The target is the spore cortex-lytic protein from Bacillota.

Target sequence: MSATGYIQVRAYTSAAQYPLKNVAIVITATDGTAVAMRLTDQSGKIAPIPIPVPPLAESQSPDPAERPYAVVNLYAHLAGYEQTEAENLQVFAGTTTVQNLEMIPLSELPDQWDQSVVYDTPPQNL

Starting binder: SEEDIEEAEARQQRLIERAEEYFDRNDDPSPAFIRLYQFLLQFLRNGKEISDEELDELLRQIQ

Backbone model:
């Protein structure tokens, strides 16, 4: 039996913090398997994505291999913007993990700048 | 039912063919296009549902 946590995003551009519609959000398992795809709405948000998570009763086991959360990666794409990734998102039962995605227009990047932006999810400090 | 399963599989195949056709139109795809396209194919082949409208918008965005 598994529990459920959720992923929400807030996609916006750094200029004036305007929300971005139609950002393609892909959630992948750590092995790279795509498990969900969504498009952001006019507020830069998605329909929250349900993620299976180990149930709390099993996570109380002393087995160190069983974690109380699921780990996923996120990839965000919008034409005209730098690709954005968030790695190692931790999702807990009964909660919504919110990932802020500041999308950078390609016109703001110098020619010699790396055209990928990667956000690391903060380490778990439970 | 078996009819529901067959219809779902037919719909899945049509969605995959549309995505592949869209990819084939792009003679010089960017790395971003290739990566999102590969995620899309994997998503569809795993039997995940997407509406026709959502697929069309997604395909438009990955250009």
């Amino acid at each position: 039996m598994s529990a459920t946590g959720y992923i929400q995003v807030r996609a916006y551009t750094s200029a004036a913090q305007y929300p971005l519609k139609n950002v393609a959000i892909v959630i992948t398992a750590t092995d790279g398997t795509a498990v969900a795809m969504r498009l952001t709405d006019q507020s830069g948000k998605i329909a929250p994505i349900p993620i299976p998570v180990p149930p709390l009763a099993e996570s109380q086991s002393p087995d160190p291999a069983e974690r109380p959360y699921a780990v996923v990666n996120l990839y965000a794409h919008l034409a005209g913007y730098e690709q954005t990734e968030a790695e190692n998102l931790q999702v807990f039962a009964g909660t919504t993990t919110v990932q802020n995605l500041e999308m950078i227009p390609l016109s703001e990047l110098p020619d010699q700048w790396d055209q990928s932006v990667v956000y690391d999810t903060p380490p778990q400090n439970l | 039912s078996e009819e529901d399963i067959e219809e779902a599989e037919a719909r899945q195949q049509r969605l995959i063919e549309r995505a592949e056709e869209y990819f084939d139109r792009n003679d010089d795809p960017s790395p971003a296009f290739i990566r999102l396209y590969q995620f899309l194919l994997q998503f569809l082949r795993n039997g995940k549902e997407i509406s026709d409208e959502e697929l069309d918008e997604l395909l438009r965005q990955i250009q």

Every structure and outcome here comes from computational prediction, and none has been measured in an experiment.

The first design makes two changes to the binder, Ile5Glu in helix 1 and Phe33Ala in helix 2. Neither original residue keeps steady contact with the target. After these changes, the binder is predicted to show a large gain in affinity over the start, and this design becomes the reference. Glu5 stays clear of the target, while Ala33 just grazes the target's His77. Such sparse contacts do not explain the gain, and neither change can take the credit alone.

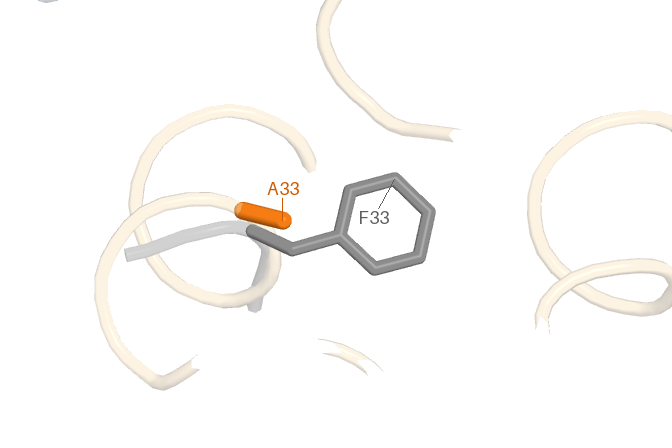
Phe33Ala, with the old side chain in gray and the new one in orange; target residues, blue in these close-ups, are too distant to be drawn here. In every panel, a dashed line is a polar contact in that particular model; the description keeps to bonds found in a majority of the models.

Next come Leu58Asn and Gln61Thr, both in helix 3. Leu58 rests against the target's Met37 and Leu39, and Gln61 hydrogen-bonds to its His77 and the backbone of its Asn22. Under this variant, the modelled interaction is strongly disfavoured, and the reference stays. The binder can no longer be placed reliably. Making a hydrophobic contact polar could be responsible, as could shortening a hydrogen-bonding side chain.

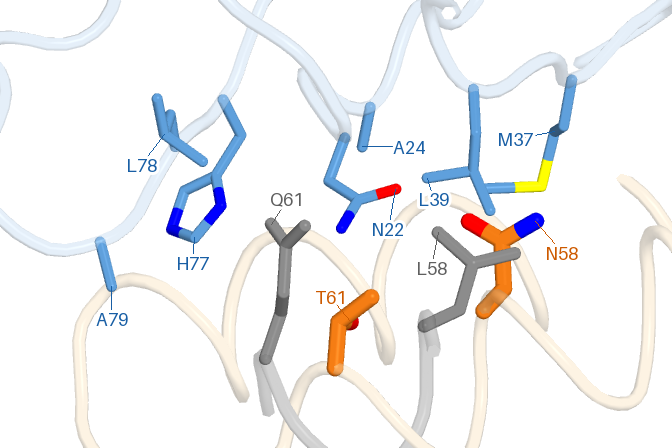
Gln61Thr and Leu58Asn, laid onto the earlier design's pose, with target residues including Asn22, Met37, Leu39 and His77.

Leu40Glu alters a helix 2 residue that lies against the target's Met37. The computed result is much weaker binding, so the change is dropped. No dependable pose emerges. Methionine offers a greasy surface and no partner for a charge, so a carboxylate here probably gives up water and gets little in return.

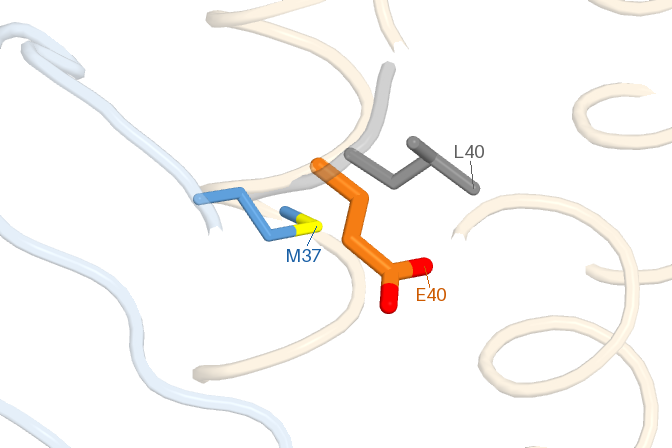
Leu40Glu beside the target's Met37.

Phe39Glu replaces a helix 2 ring that covers the target's Val26, Thr28 and Tyr75. The predicted interface after this change is plausibly less stable, and the reference holds. Glu39 touches the target's Ala34 and Tyr75 but leaves Val26 and Thr28, and the binder's Leu58 loses the target's Leu39. Glutamate seems to surrender the ring's packing without forming a hydrogen bond to compensate.

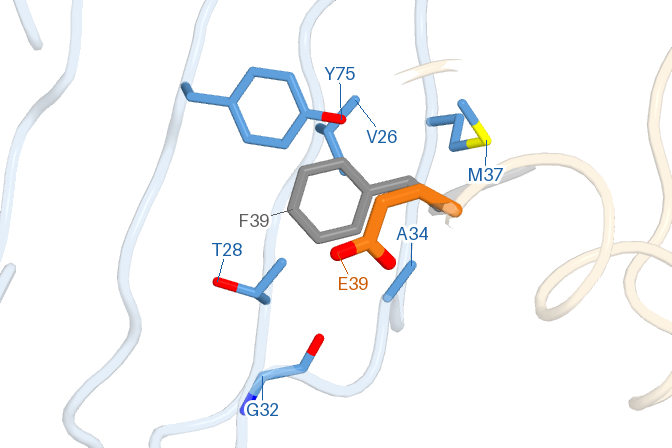
Phe39Glu with target residues including Val26, Thr28, Ala34 and Tyr75.

The following design combines Leu36Phe with Phe39Tyr. Leu36 sits against the target's Ala24 and His77, one helical turn from where Phe39 meets Val26, Thr28 and Tyr75. The binder is expected to lose affinity relative to the reference, and neither change is kept. Both new rings retain the old partners, and Phe36 also reaches the target's Met37. Elsewhere, the binder's Gln42 gains the target's Ala34, while its Phe43 loses the target's Val35. The extra bulk may nudge the helix out of its best fit.

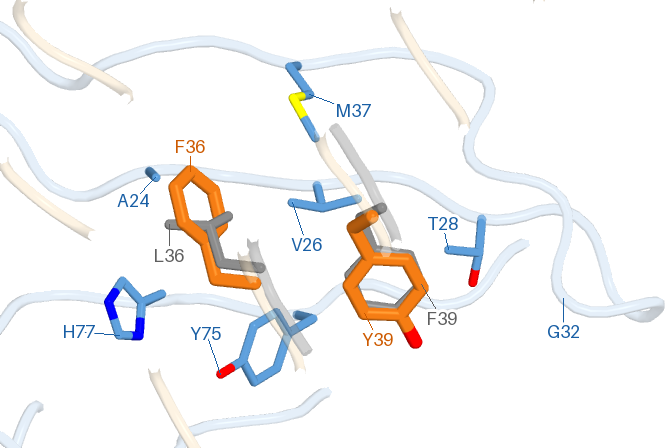
Phe39Tyr and Leu36Phe with target residues including Ala24, Val26, Met37, Tyr75 and His77.

Glu57Asp shortens a helix 3 side chain that lies along the target's Asn22 and Leu39. With this variant, interaction is predicted to be disfavoured, leaving the reference in place. Asp57 reaches only Leu39. The binder's Glu54 also loses that leucine, and its Gln61 loses the hydrogen bond to the Asn22 backbone. Since the charge is the same, glutamate's extra length is probably what matters.

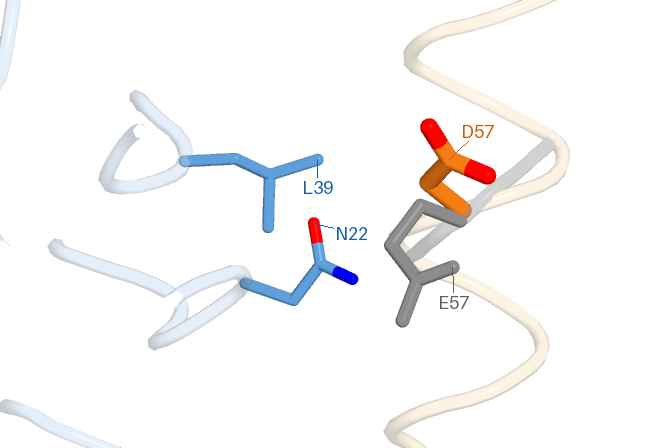
Glu57Asp with the target's Asn22 and Leu39.

Leu40Tyr and Leu58Asn come together next. Both leucines touch the target's Met37, and Leu58 also meets its Leu39. Binding is computed to be far weaker, and both leucines stay. The model finds no trustworthy placement for the binder. Tyrosine may be too bulky beside Met37, or asparagine too polar, but the pair cannot be separated.

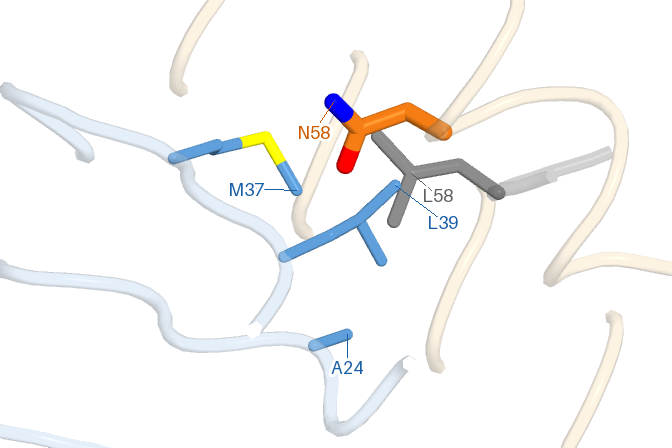
Leu58Asn, laid onto the earlier design's pose, with the target's Ala24, Met37 and Leu39.

Another design pairs Arg35Ser with Phe39Asn in helix 2. Arg35 leans on the target's Tyr75 and forms a salt bridge with its Glu85, while Phe39 covers Val26, Thr28 and Tyr75. The modelled interface is plausibly less stable, so the reference is unchanged. Ser35 only brushes the target's His77 and Gln83, and Asn39 keeps just Val26. The binder's Phe43 and Leu58 also slip from the target's Val35 and Leu39, respectively. Losing the salt bridge and both residues' hold on Tyr75 is a likely cost.

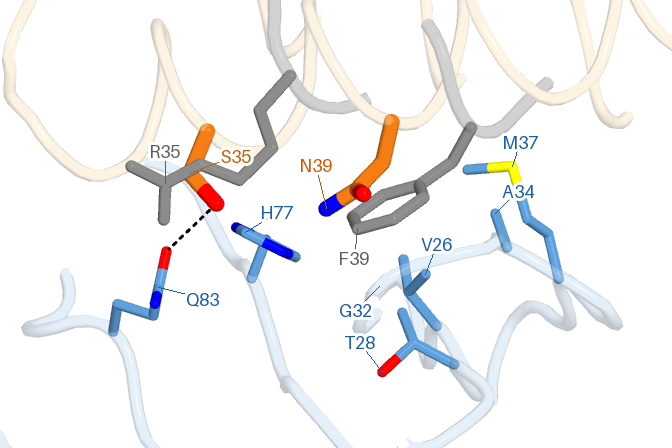
Phe39Asn and Arg35Ser with target residues including Val26, Thr28, His77 and Gln83.

Leu40Ala trims the side chain that meets the target's Met37, and the accompanying Glu57Lys reverses the charge beside its Asn22 and Leu39. After these changes, the predicted affinity falls far below that of the reference, and both are discarded. The binder's position becomes uncertain. Alanine could leave a gap at Met37, though the lysine may contribute as well.

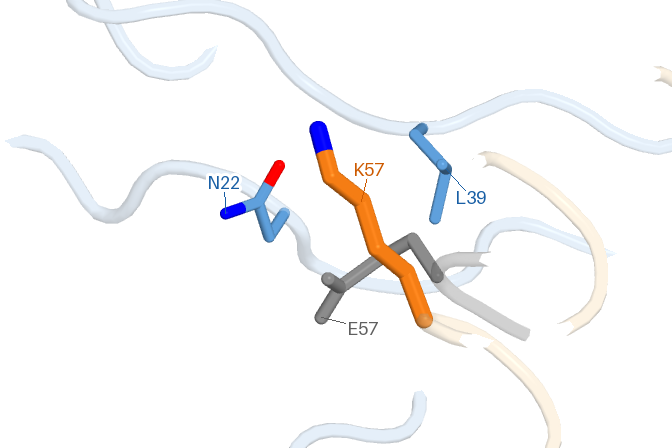
Glu57Lys with the target's Asn22 and Leu39.

Phe39Asp arrives with Ser51Thr. Phe39 is the ring over the target's Val26, Thr28 and Tyr75, while Ser51 lies in a binder loop with no lasting target contact. Under this variant, the computed interaction is favoured, and it becomes the reference. Asp39 touches the target's Ala34 and Tyr75 and hydrogen-bonds to the tyrosine, while Thr51 stays off the interface. The gain comes even though the binder's Gln42 loses the target's Thr33 and its Leu58 loses Met37. Aspartate's shorter reach may position a carboxylate for the bond that glutamate missed, although a contribution from Thr51 cannot be excluded.

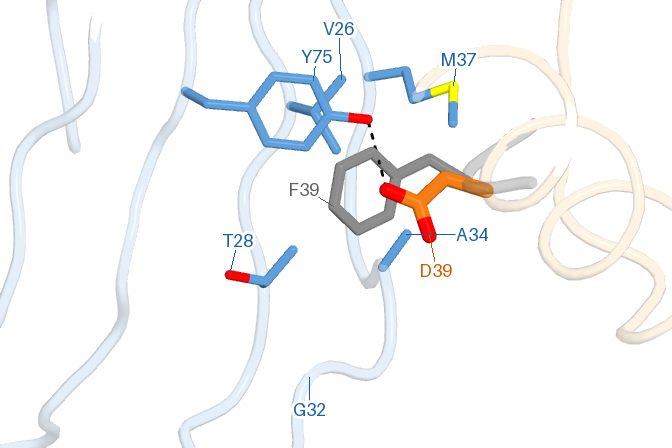
Phe39Asp with target residues including Val26, Thr28, Ala34 and Tyr75.

Glu6Gly removes a helix 1 side chain that has no regular contact with the target. Predicted binding is essentially unaltered, and the reference keeps Glu6. Gly6 makes no contact either. Glycine tends to destabilize helices, but any such cost does not show up at this interface.

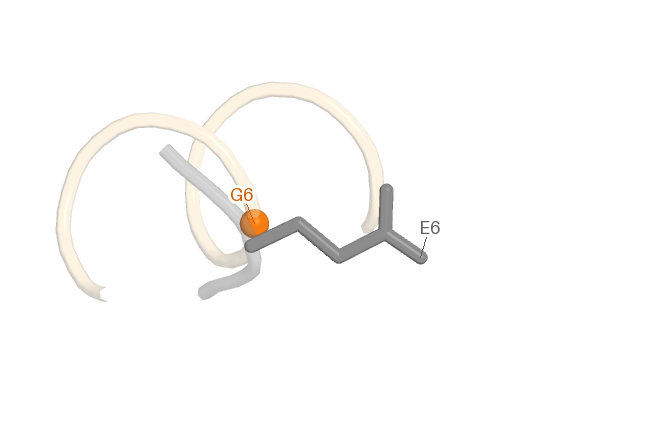
Glu6Gly, with no target residue near enough to be drawn.

Ala32Leu and Arg35Ala both fall in helix 2. Ala32 touches the target's Gln83. In the current reference, Arg35 hydrogen-bonds to that glutamine, lies against Tyr75 and forms its salt bridge with Glu85. The predicted interface is plausibly much less stable, and the pair is set aside. Leu32 still meets Gln83, but Ala35 only skims Tyr75. The missing polar bonds are the likeliest cause, though leucine's bulk may add to it.

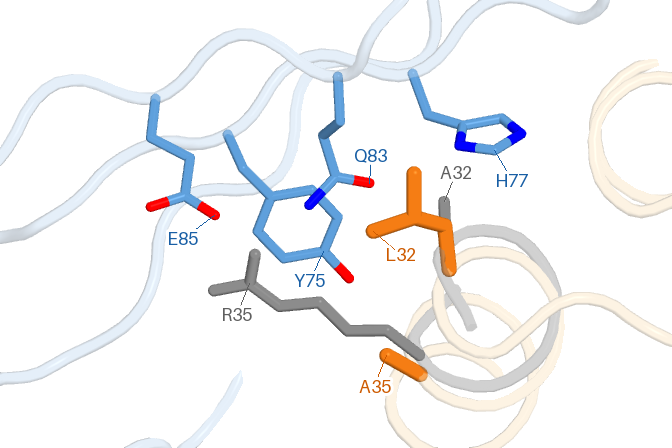
Ala32Leu and Arg35Ala with the target's Tyr75, His77, Gln83 and Glu85.

Gln61Lys acts near the end of helix 3, where the glutamine now hydrogen-bonds to the backbone of the target's Asn22 and Ala79 and touches its Leu78. The binder is expected to show a large loss in affinity, so Gln61 stays. No convincing pose is found. Glutamine's neutral amide can both donate and accept hydrogen bonds, whereas lysine only donates and brings a charge, which may suit this stretch of backbone poorly.

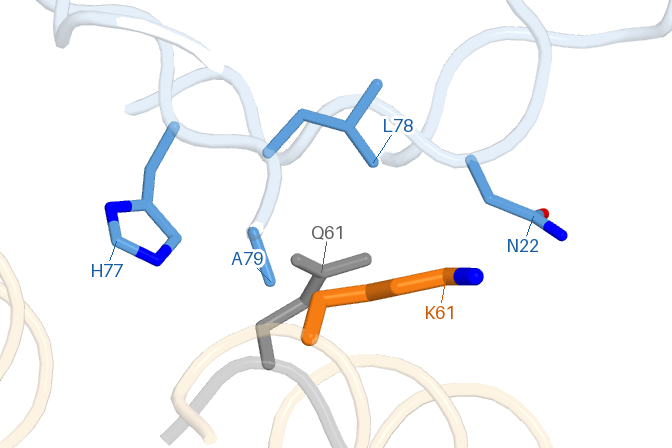
Gln61Lys with the target's Asn22, His77, Leu78 and Ala79.

Arg35Val and Glu57Ile exchange charged residues for branched hydrophobic ones. Arg35 engages the target's Tyr75, Gln83 and Glu85, and Glu57 lies along its Asn22 and Leu39. The modelled interaction is strongly disfavoured, and the reference stands. Ile57 keeps both partners, but Val35 keeps only Tyr75, and the binder's Phe43 loses the target's Val35. This points toward arginine's lost polar bonds without clearing the isoleucine.

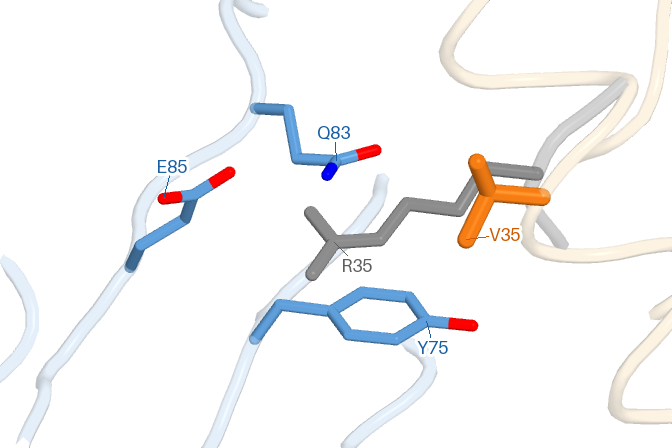
Arg35Val with the target's Tyr75, Gln83 and Glu85.

Ala32Tyr is then combined with Arg35Thr. Both original residues meet the target's Gln83, and the arginine also reaches Tyr75 and Glu85. The calculation gives weaker binding, and neither change carries forward. Tyr32 touches the target's Glu82 as well as Gln83, while Thr35 retains only Tyr75. The added ring contact apparently cannot make up for the salt bridge and hydrogen bond.

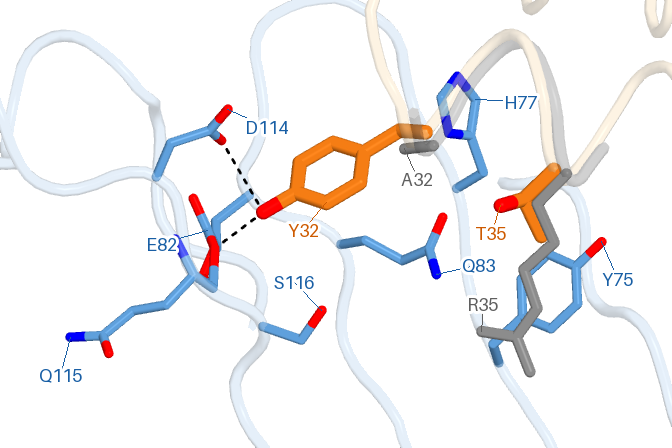
Ala32Tyr and Arg35Thr with target residues including Tyr75, Glu82, Gln83 and Glu85.

Arg35Tyr on its own replaces the side chain linking the target's Tyr75, Gln83 and Glu85. The computed interface is plausibly less stable, so the arginine remains. Tyr35 rests against Tyr75 but bonds to neither Gln83 nor Glu85. The binder's Gln42 and Gln61 pick up contacts with the target's Thr33 and His77, respectively, without offsetting the loss. With the change isolated, this is the clearest sign that arginine's charge and hydrogen bonding matter beyond its packing.

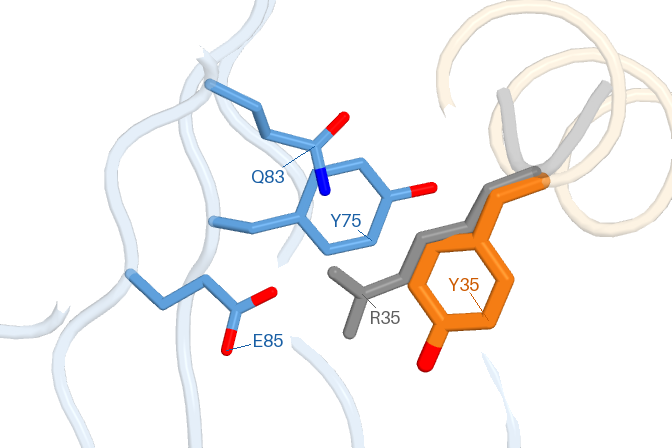
Arg35Tyr with the target's Tyr75, Gln83 and Glu85.

Gln61Ser shortens the residue that touches the target's Leu78 and bonds to the backbone of its Asn22 and Ala79. Affinity is predicted to drop relative to the reference, and the change is not kept. Ser61 uses its own backbone to hydrogen-bond with the target's His77 and the Ala79 backbone. The bond to Asn22 is gone, and the binder's Glu57 loses Asn22 too. Serine is probably too short to tie helix 3 to that part of the target.

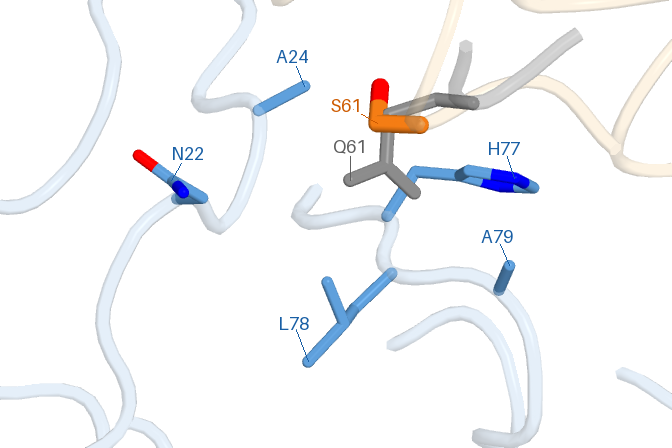
Gln61Ser with the target's Asn22, Ala24, His77, Leu78 and Ala79.

Phe43Glu in helix 2 is paired with Glu54Ala in helix 3. Phe43 spreads across the target's Val35, Ala36 and Met37, and Glu54 touches its Leu39. Under this variant, interaction is predicted to be heavily disfavoured, and the reference is retained. The binder adopts a different pose, with Glu43 against the target's Arg38 and Leu39 and hydrogen-bonded to the Leu39 backbone. Ala54 makes no consistent contact. Removing the ring from a hydrophobic strand plausibly unseats the binder, though the alanine may share responsibility.

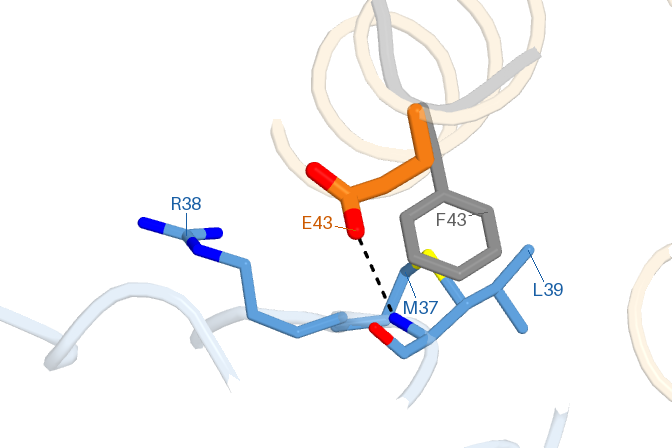
Phe43Glu, with the old binder laid onto the new pose, beside the target's Met37, Arg38 and Leu39.

Ala33Val enlarges a helix 2 residue that only grazes the target's His77. The computed result is tighter binding, and this design becomes the reference. Val33 makes the same faint contact, while the binder's Gln61 gives up its hydrogen bond to the target's Ala79 backbone. Valine might subtly adjust how the helix sits, but the contacts do not account for the gain.

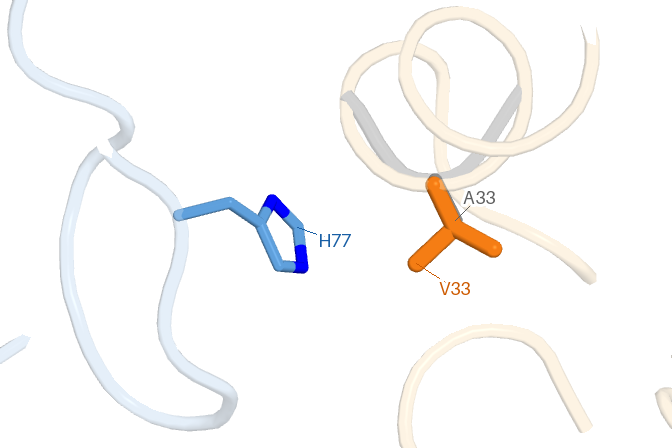
Ala33Val beside the target's His77.

That design is the best overall. It carries Ile5Glu, Phe33Val, Phe39Asp and Ser51Thr, and is predicted to bind far better than the start, with a confidently modelled interface.

Final binder: SEEDEEEAEARQQRLIERAEEYFDRNDDPSPAVIRLYQDLLQFLRNGKEITDEELDELLRQIQ

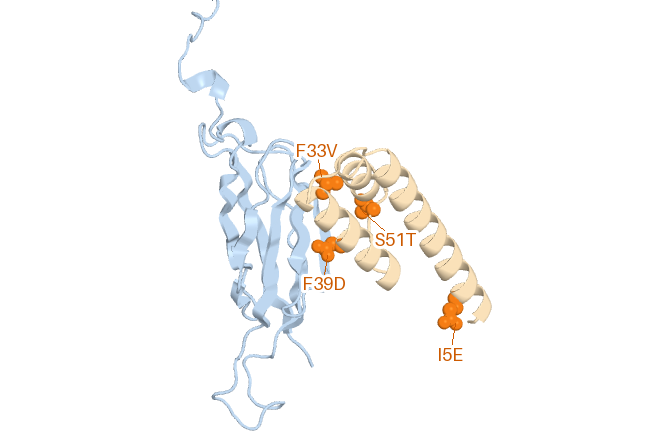
The final complex, with the target in pale blue, the binder in pale orange and the side chains that differ from the start as orange spheres.

The predictions favour a binder whose helix 2 combines hydrophobic packing with well-placed polar groups. Leu40 and Phe43 cover the target's strand from Val35 to Met37, and Leu36 meets its His77. Arg35 lies against the target's Tyr75 and bonds to Gln83 and Glu85, and every design that replaces it fares worse. At binder position 39, a short aspartate that hydrogen-bonds to Tyr75 features in the best designs, while glutamate is disfavoured. Alanine is enough at position 32, beside the target's Gln83, and valine is preferred to alanine at 33 for reasons that remain unclear.

On helix 3, the predictions favour side chains with enough reach: Glu57 to span the target's Asn22 and Leu39, and the neutral Gln61 to bond to the Asn22 backbone. Glu54 also touches Leu39. Leu58 is prudent to keep, although it is never changed alone and has no steady contact in the final model. The clearest things to avoid are an acid at position 40, the loss of Arg35, a shorter side chain at 57 or 61, and lysine at 61. Paired changes also argue, less firmly, against an acid at 43 and added bulk at 36.